# Fitting a minibinder to a mixed aromatic and polar site on a cupin

The target is a cupin, and its binding site mixes aromatic rings with polar side chains and exposed backbone. Covering nonpolar surface is generally favorable, whereas burying a polar group costs it its hydrogen bonds to water. A binder has to manage both within one small area.

Target sequence: MRRASLDFEGFFDVRQTTDDAQAAQMTLSPGQSTGGPDNLHADSDQWLYVTSGSGRATVDGEDVRFAAGDLLVIEAGETHEIENDGDEPLETLNLYVPPIY

Starting design, a helical minibinder of 86 residues: SLAESALKTAKKNAENAAKSMPPKDQKALLAGFEKGKALFIKELKADPEIEKKLPKELVKTFRKVAAGLPKKLAESLVDVVIMAIV

Backbone model:
């Protein structure tokens, strides 16, 4: 068993890696975004759980809104961009299945 | 290509981050970005299989360049690249 706490310090930090999955914390300040219309992970799914805040994802050109408690799966090959269009920090747990980083 | 798109977005991120910096730091961040981009393009030409591991290899290359910068600029350089690919 391995334990790590998510402190959400800084923008992006890998917290746990196993053979099959990789967990990273990510914090977006208000107005920050990641990815873009061409950004994708060819061979990994990305599970994104919103621990705090809210935002908008564009996945394969489709806009979805999300808030604390929501869980997204961005499947391998889907383009994606995540934006904090609010005024509070957006804190997320990201799982890459299999590991990327 | 996926590499070209990531580098284009990362350059935009670097330019945006630089806007809030003193002129000396702005110059250093943007020069570090161009150095990292040039190094990555060289590595990709030498071994095209790197594109299969794009997020990891891109971050690895920019961490090498960032090691030559003051800590806060090094963190910013790596962050603008990760922002393009997460």
């Amino acid at each position: 068993m391995r334990r790590a706490s998510l402190d959400f310090e800084g923008f992006f930090d890998v917290r746990q890696t196993t053979d099959d999955a990789q967990a990273a914390q990510m914090t977006l300040s208000p107005g920050q975004s990641t990815g873009g219309p061409d950004n994708l992970h060819a061979d990994s799914d990305q599970w994104l759980y919103v621990t705090s805040g809210s935002g908008r994802a564009t996945v394969d050109g489709e806009d979805v809104r999300f808030a604390a408690g929501d869980l997204l799966v961005i499947e391998a090959g889907e383009t994606h961009e995540i934006e904090n269009d609010g005024d509070e920090p957006l804190e997320t747990l990201n799982l890459y299945v299999p590991p990327i980083y | 290509s996926l590499a070209e798109s990531a580098l284009k977005t990362a350059k935009k991120n670097a330019e945006n981050a630089a806007k809030s910096m003193p002129p000396k730091d702005q110059k250093a961040l943007l020069a570090g970005f161009e150095k990292g981009k040039a190094l990555f393009i060289k590595e990709l030409k030498a071994d095209p299989e790197i594109e299969k591991k794009l997020p990891k290899e891109l971050v690895k290359t920019f961490r090498k360049v960032a090691a030559g910068l003051p800590k806060k600029l090094a963190e910013s350089l790596v962050d603008v690249v990760i922002m393009a690919i997460v």

All structures here are models of the complex, and all outcomes are predictions drawn from them, not measurements.

Initially, binder helix 1 meets target D38 and L40, and helix 4 meets target I100 and Y101. Helix 5 and the terminal residue lie against a patch including target F11 and F12. Below, residues belong to the binder unless assigned to the target. Each mutant is made from, and compared with, the best design so far, called the working design.

## 1. A67K

A67, in helix 4, has no lasting contact with the target. Lysine here is predicted to be neutral. It finds no partner either, probably because it lies away from the interface, and the working design is unchanged.

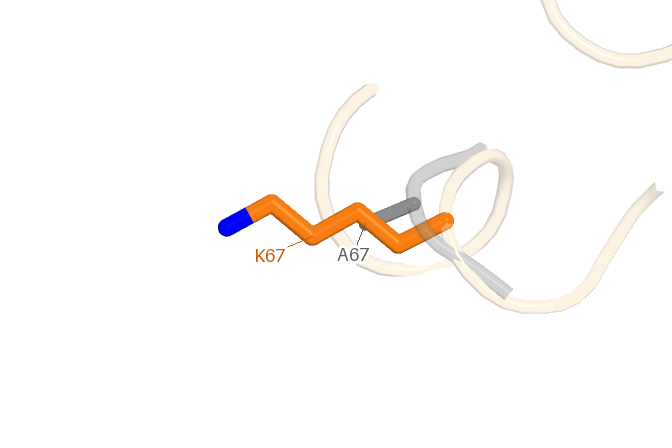
A67K, with no target residue near enough to draw; close-ups show old side chains in gray, new ones in orange and target residues in blue. Here and below, any dashes link polar atoms that lie close in one sampled model; the description keeps to bonds found in a majority of the models.

## 2. L2R, R63K and G68S

L2, in helix 1, rests against target L40, while R63 and G68 in helix 4 make no regular contact. The combination is expected to make little difference and is not kept. R2 still meets target L40, plausibly through its aliphatic stem, and K63 and S68 remain unengaged.

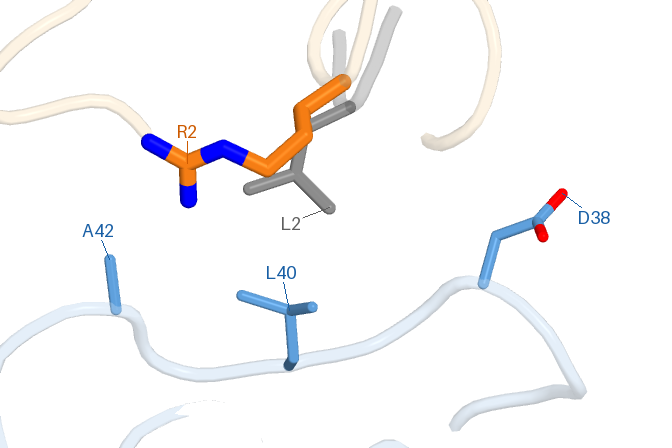
L2R beside target D38, L40 and A42.

## 3. S5K

S5, also in helix 1, touches target D38. The prediction for lysine is neutral, so serine stays. K5 does form a salt bridge with target D38, but the costs of shedding water and ordering a flexible side chain may cancel the attraction.

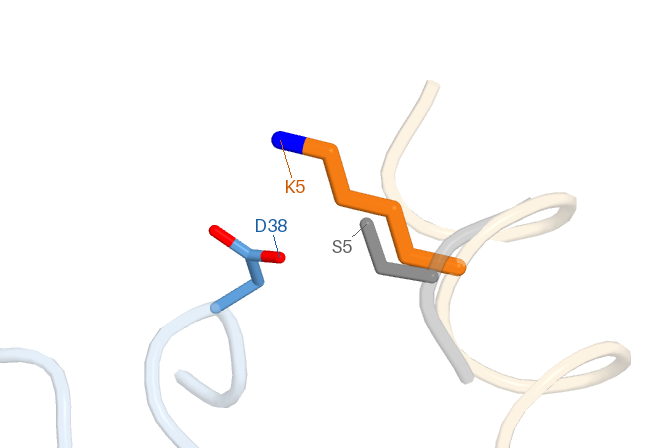
S5K beside target D38.

## 4. L2A

This substitution trims the leucine that lies against target L40. It is expected neither to help nor to hurt, and is not carried forward. Alanine loses the contact, suggesting that this bit of packing contributes little.

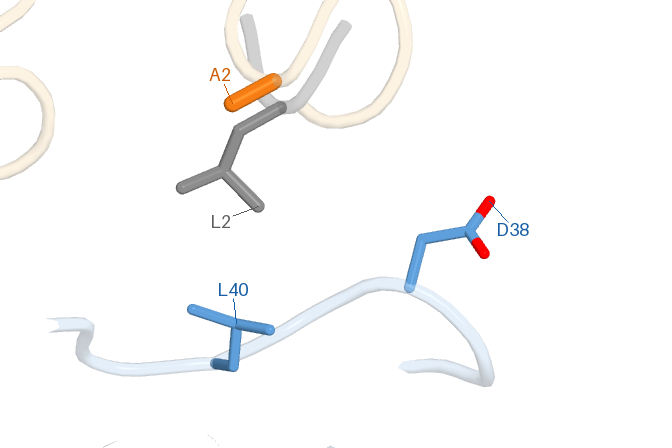
L2A with target D38 and L40.

## 5. L2Q, I82L and V86N

L2 touches target L40, and I82 in helix 5 sits on target F11 and F12. The terminal V86 contacts target F11, F12, M26 and T34, while its backbone hydrogen-bonds to target N39 and H80. Together the substitutions are predicted to be beneficial, and this mutant becomes the working design.

Q2 stays against target L40, and L82 additionally reaches target Y101. N86 retains the backbone bonds and the contact with target F12, trading its other packing for hydrogen bonds to target Y96 and Y101. Elsewhere, the backbones of K56 and M83 gain bonds to target I100 and T34, respectively, while I85 loses one to target Y101. Pairing an amide with two tyrosines is a plausible source of the gain, although no substitution is isolated here.

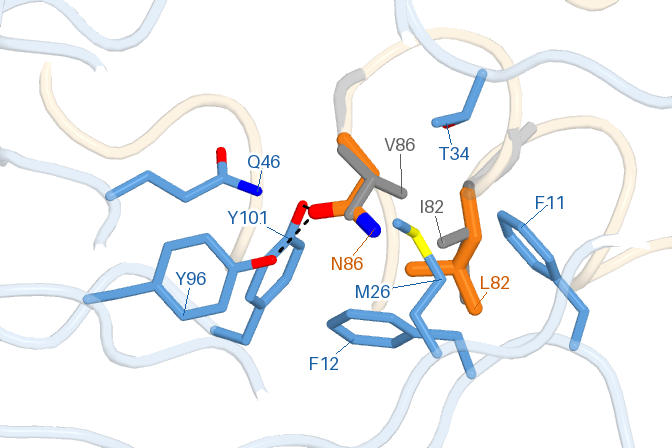
V86N and I82L among target F11, F12, M26, T34, Y96 and Y101.

## 6. N13L, L82G and N86V

N13, in helix 1, has no stable target partner. L82 covers target F11, F12 and Y101, and N86 bonds to target Y96 and Y101. This set is expected to hurt and is dropped.

L13 remains unengaged, G82 only grazes target F11 and T34, and V86 lacks the tyrosine bonds. Lost packing, lost hydrogen bonds or both could be responsible, and a new bond from S5 to target D38 apparently cannot compensate.

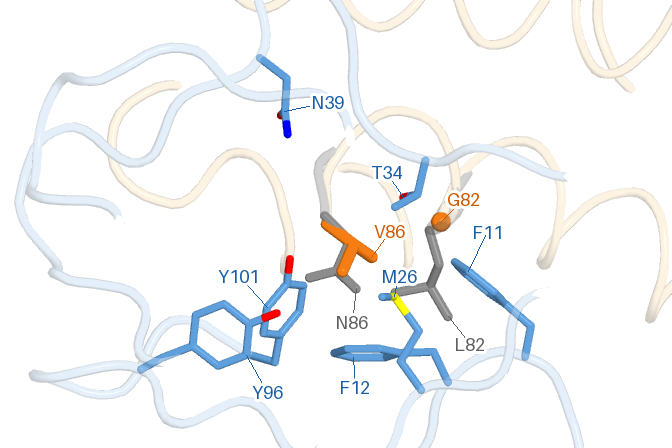
N86V and L82G with target F11, F12, T34, Y96 and Y101.

## 7. V59F, D79M and A84S

V59, in helix 4, contacts target Y101. In helix 5, D79 leans on target F11 and A84 brushes target G35 and N39. The mutant is predicted to be deleterious and is set aside. It has no reliably modeled binding arrangement, so contacts cannot explain the result, though three larger side chains might crowd the interface.

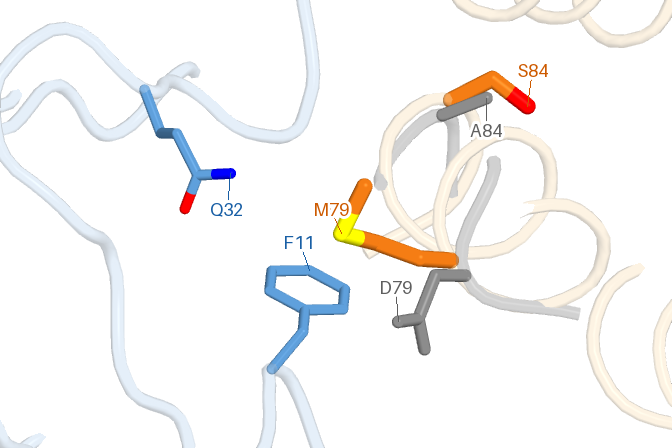
D79M and A84S near target F11 and Q32.

## 8. L82W

L82 lies against the rings of target F11, F12 and Y101. Tryptophan is expected to hurt badly, so leucine remains. The binder no longer settles convincingly on the target. Aromatic neighbors can favor another ring, but a rigid indole is probably too large for this space.

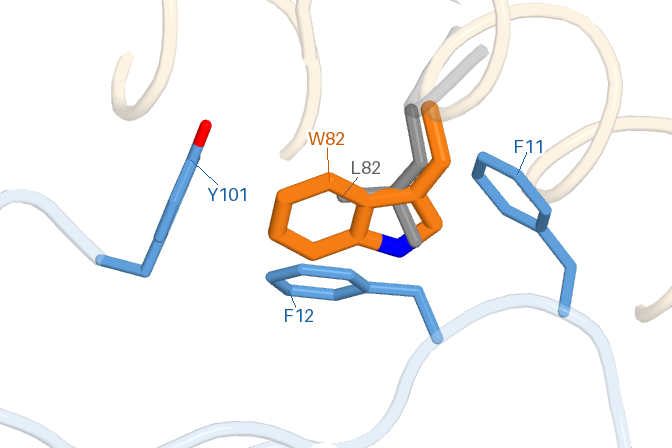
L82W against target F11, F12 and Y101.

## 9. M83N

M83, in helix 5, touches target F11, and its backbone hydrogen-bonds to target T34 and G35. Asparagine is predicted to be strongly deleterious and is not adopted. The modeled complex becomes uncertain. Since asparagine offers the same backbone groups, the likely loss is methionine's long nonpolar side chain, whose packing may hold those groups in place.

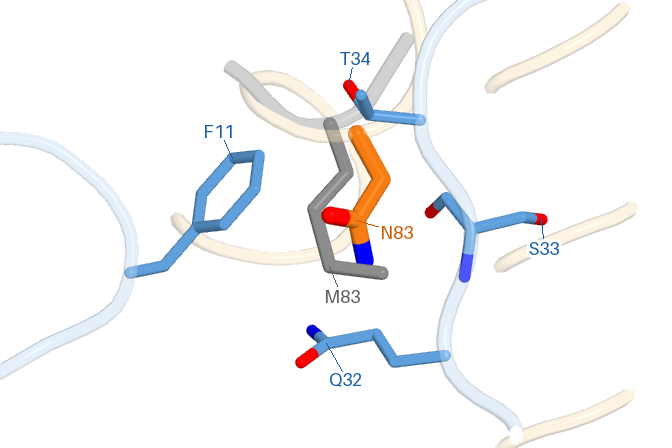
M83N beside target F11, Q32, S33 and T34.

## 10. Q2I, K56W and N86L

Q2 meets target L40. K56, in helix 4, touches target Y101 and shares a backbone hydrogen bond with target I100, while N86 bonds to target Y96 and Y101. The substitutions are expected to hurt, and the working design stands.

No dependable placement emerges. Leucine cannot reproduce the amide's hydrogen bonds, but the bulk of W56 could also contribute.

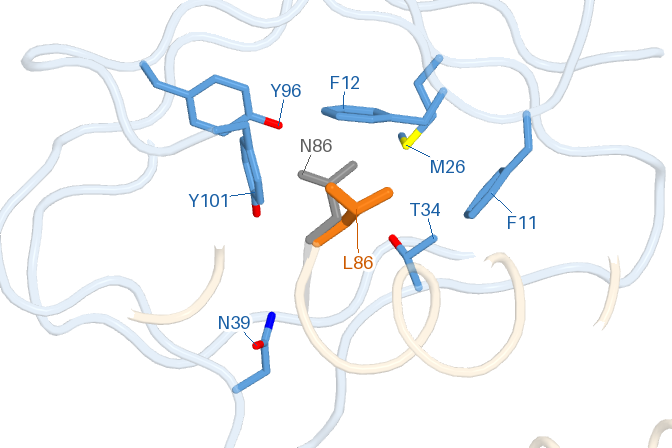
N86L among target F12, M26, N39, Y96 and Y101.

## 11. Q2H, L82E and I85E

Q2 rests on target L40, and L82 on the target's aromatic patch. I85, in helix 5, contacts target Y101 and bonds through its backbone to target N39. Predicted to be strongly deleterious, this mutant is discarded.

Its position on the target is unresolved. Burying two carboxylates near aromatic rings would be costly, and they might also repel each other across one helical turn.

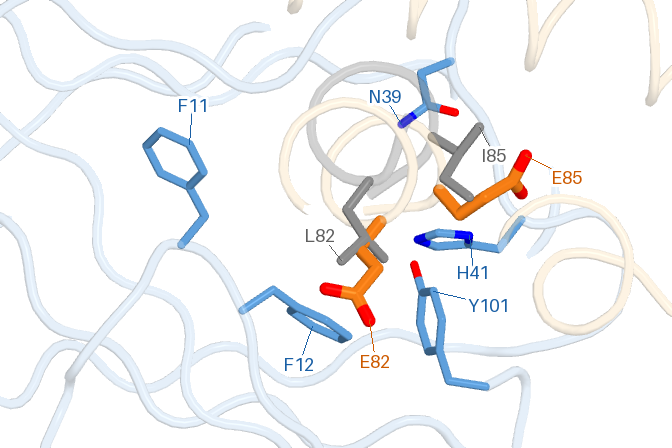
L82E and I85E with target F11, F12, N39, H41 and Y101.

## 12. P55E

P55, in helix 4, sits against target I100 and Y101. Glutamate is expected to help, and it joins the working design.

E55 preserves both contacts and adds packing and a hydrogen bond with target H41. Its methylenes probably stand in for the proline ring while its carboxylate reaches the histidine. Meanwhile N86 picks up target M26, K56 loses its bond to target I100, and I85 stops resting on target Y101.

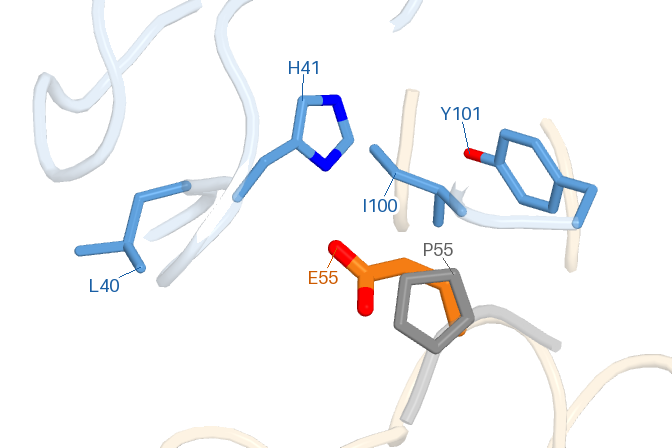
P55E beside target L40, H41, I100 and Y101.

## 13. A84F

A84 makes only glancing contact with target G35 and N39. Phenylalanine is predicted to be highly deleterious, so alanine stays. No trustworthy complex results. The ring probably collides with the target loop, a reminder that light contact need not mean spare room.

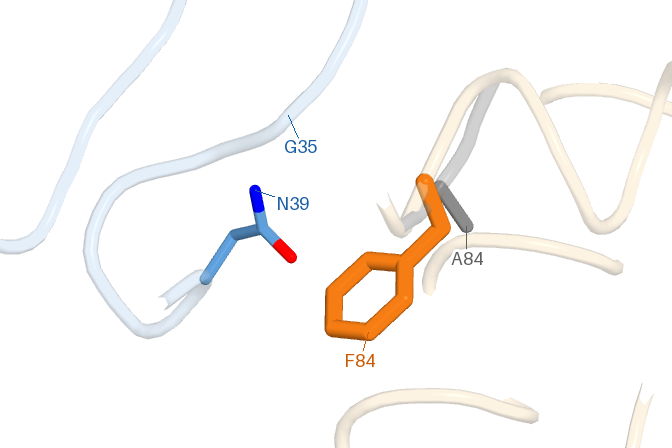
A84F next to target G35 and N39.

## 14. E55Y

E55 hydrogen-bonds to target H41 and lies against target H41, I100 and Y101. Tyrosine is expected to hurt considerably and is not kept.

Y55 still touches target H41 and bonds to target N39, but leaves target I100 and Y101. The ring seems unable to span the site as glutamate does, and renewed contacts between I85 and target Y101 do not make up the difference.

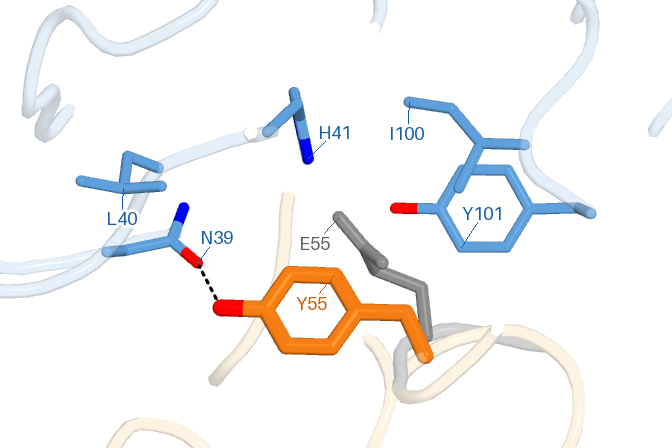
E55Y with target N39, H41, I100 and Y101.

## 15. E55P, L82E and M83Y

E55 links target H41 with target I100 and Y101. L82 covers target F11 and F12, and M83 engages target F11, T34 and G35. The combination is predicted to be strongly deleterious, leaving the working design as it is.

The model gives no clear binding arrangement. Proline was accommodated earlier, though less favorably than glutamate, so charge at 82 or bulk at 83 probably adds to the damage.

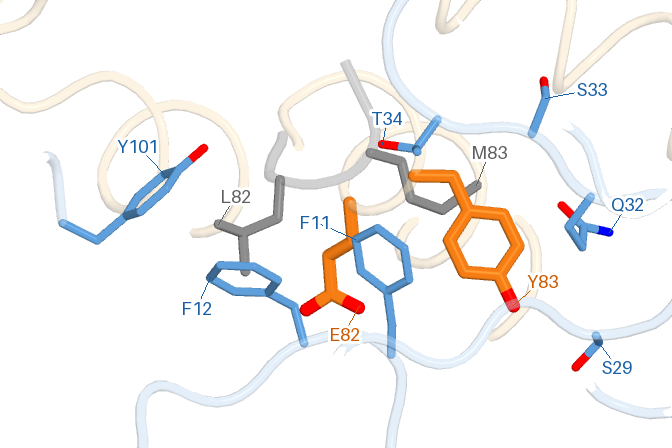
M83Y and L82E near target F11, F12, Q32, S33 and T34.

## 16. L82I

L82 contacts target F11 and F12, and this substitution restores the starting residue. It is predicted to be beneficial and enters the working design.

I82 touches the same two rings, while K56 loses contact with target Y101 and N86 with target M26, so the contacts do not explain the gain. The β-branched shape may simply fit better. This also suggests that I82L was a passenger in mutant 5, although position 55 has changed since then.

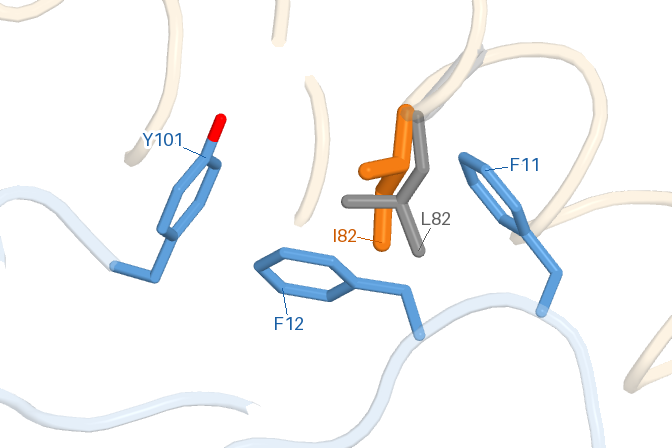
L82I against target F11, F12 and Y101.

## 17. E55G

Glycine removes the side chain that reaches target H41, I100 and Y101. This is expected to hurt greatly, and E55 is retained. G55 has no bond to target H41 and only skims the other two residues. Those losses probably account for the result, perhaps along with a more flexible helix.

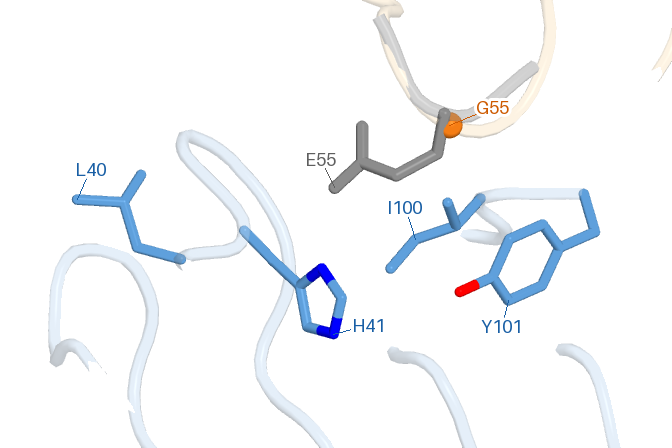
E55G beside target L40, H41, I100 and Y101.

## 18. M83T, A84R and I85H

M83 engages target F11, T34 and G35, A84 lightly touches target G35 and N39, and the I85 backbone bonds to target N39. The prediction is strongly deleterious, and none of the substitutions is kept.

The binder cannot be placed with confidence. A short polar residue at 83 and a large one at 84 echo mutants 9 and 13, but their shares cannot be separated here.

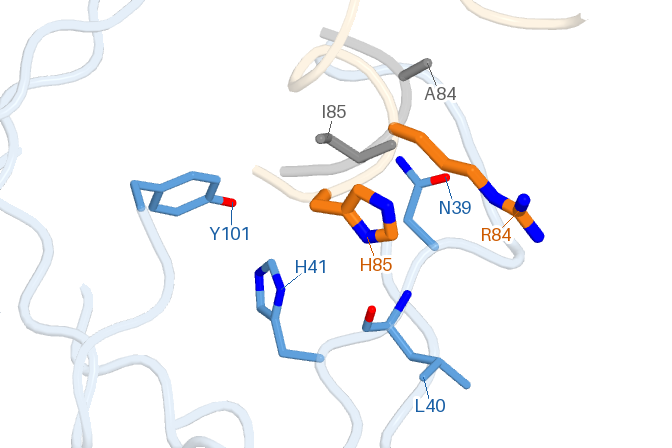
I85H and A84R with target N39, L40, H41 and Y101.

## 19. I85Y

I85 hydrogen-bonds through its backbone to target N39. Tyrosine is expected to hurt, so isoleucine stays.

The Y85 backbone bonds instead to target H41 and H80. T9, E55 and A84 gain hydrogen bonds, but N86 loses its hold on target F12 and H80, and Q2 loses a bond to the backbone of target L40. The larger residue probably shifts the binder's terminus out of its preferred seat.

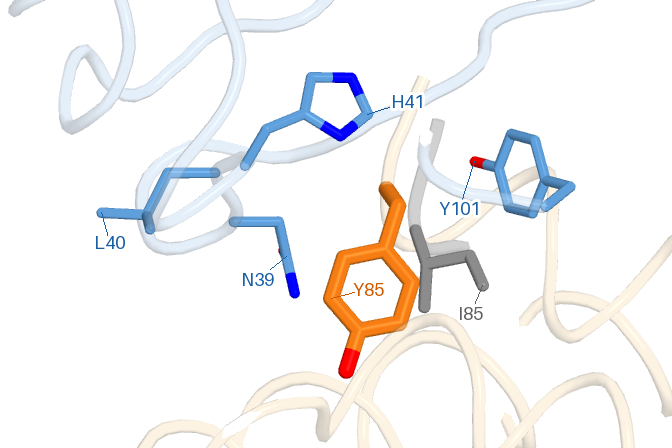
I85Y beside target N39, L40, H41 and Y101.

## The final design

The best design overall is mutant 16: SQAESALKTAKKNAENAAKSMPPKDQKALLAGFEKGKALFIKELKADPEIEKKLEKELVKTFRKVAAGLPKKLAESLVDVVIMAIN

It differs from the start by L2Q, P55E and V86N, and is predicted to bind far better, with a confidently modeled interface.

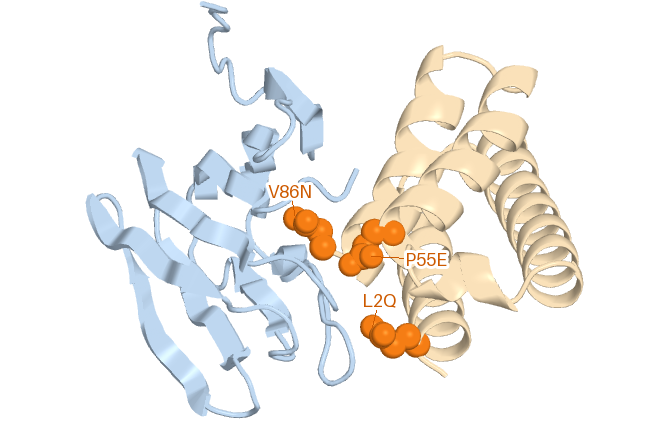
The final complex, with the target pale blue, the binder pale orange and the side chains changed from the start as orange spheres.

## What this target wants

The predictions favor a closely fitted nonpolar center on helix 5, with I82 against target F11 and F12 and M83 against target F11. Isoleucine is preferred to leucine at 82, and a small alanine suits 84. The backbones of M83 and I85 supply hydrogen bonds to target T34, G35 and N39. D79 and V59 add packing on target F11 and Y101, respectively, though neither is tested alone.

Around that center, they favor polar side chains that both pack and hydrogen-bond. Glutamate at 55 bonds to target H41 while covering target I100 and Y101. Asparagine at 86 touches target F12, bonds to target Y96 and Y101, and offers its backbone to target H41 and H80, although its support comes only from combined substitutions. Positions 2, 5 and 67 appear tolerant.

The predictions argue against large rings at 55, 82, 84 and 85, glycine at 55 and a short polar residue at 83. Less directly, they also disfavor glycine or negative charge at 82. An added hydrogen bond or salt bridge is not enough in itself, and seems most useful when the surrounding packing survives.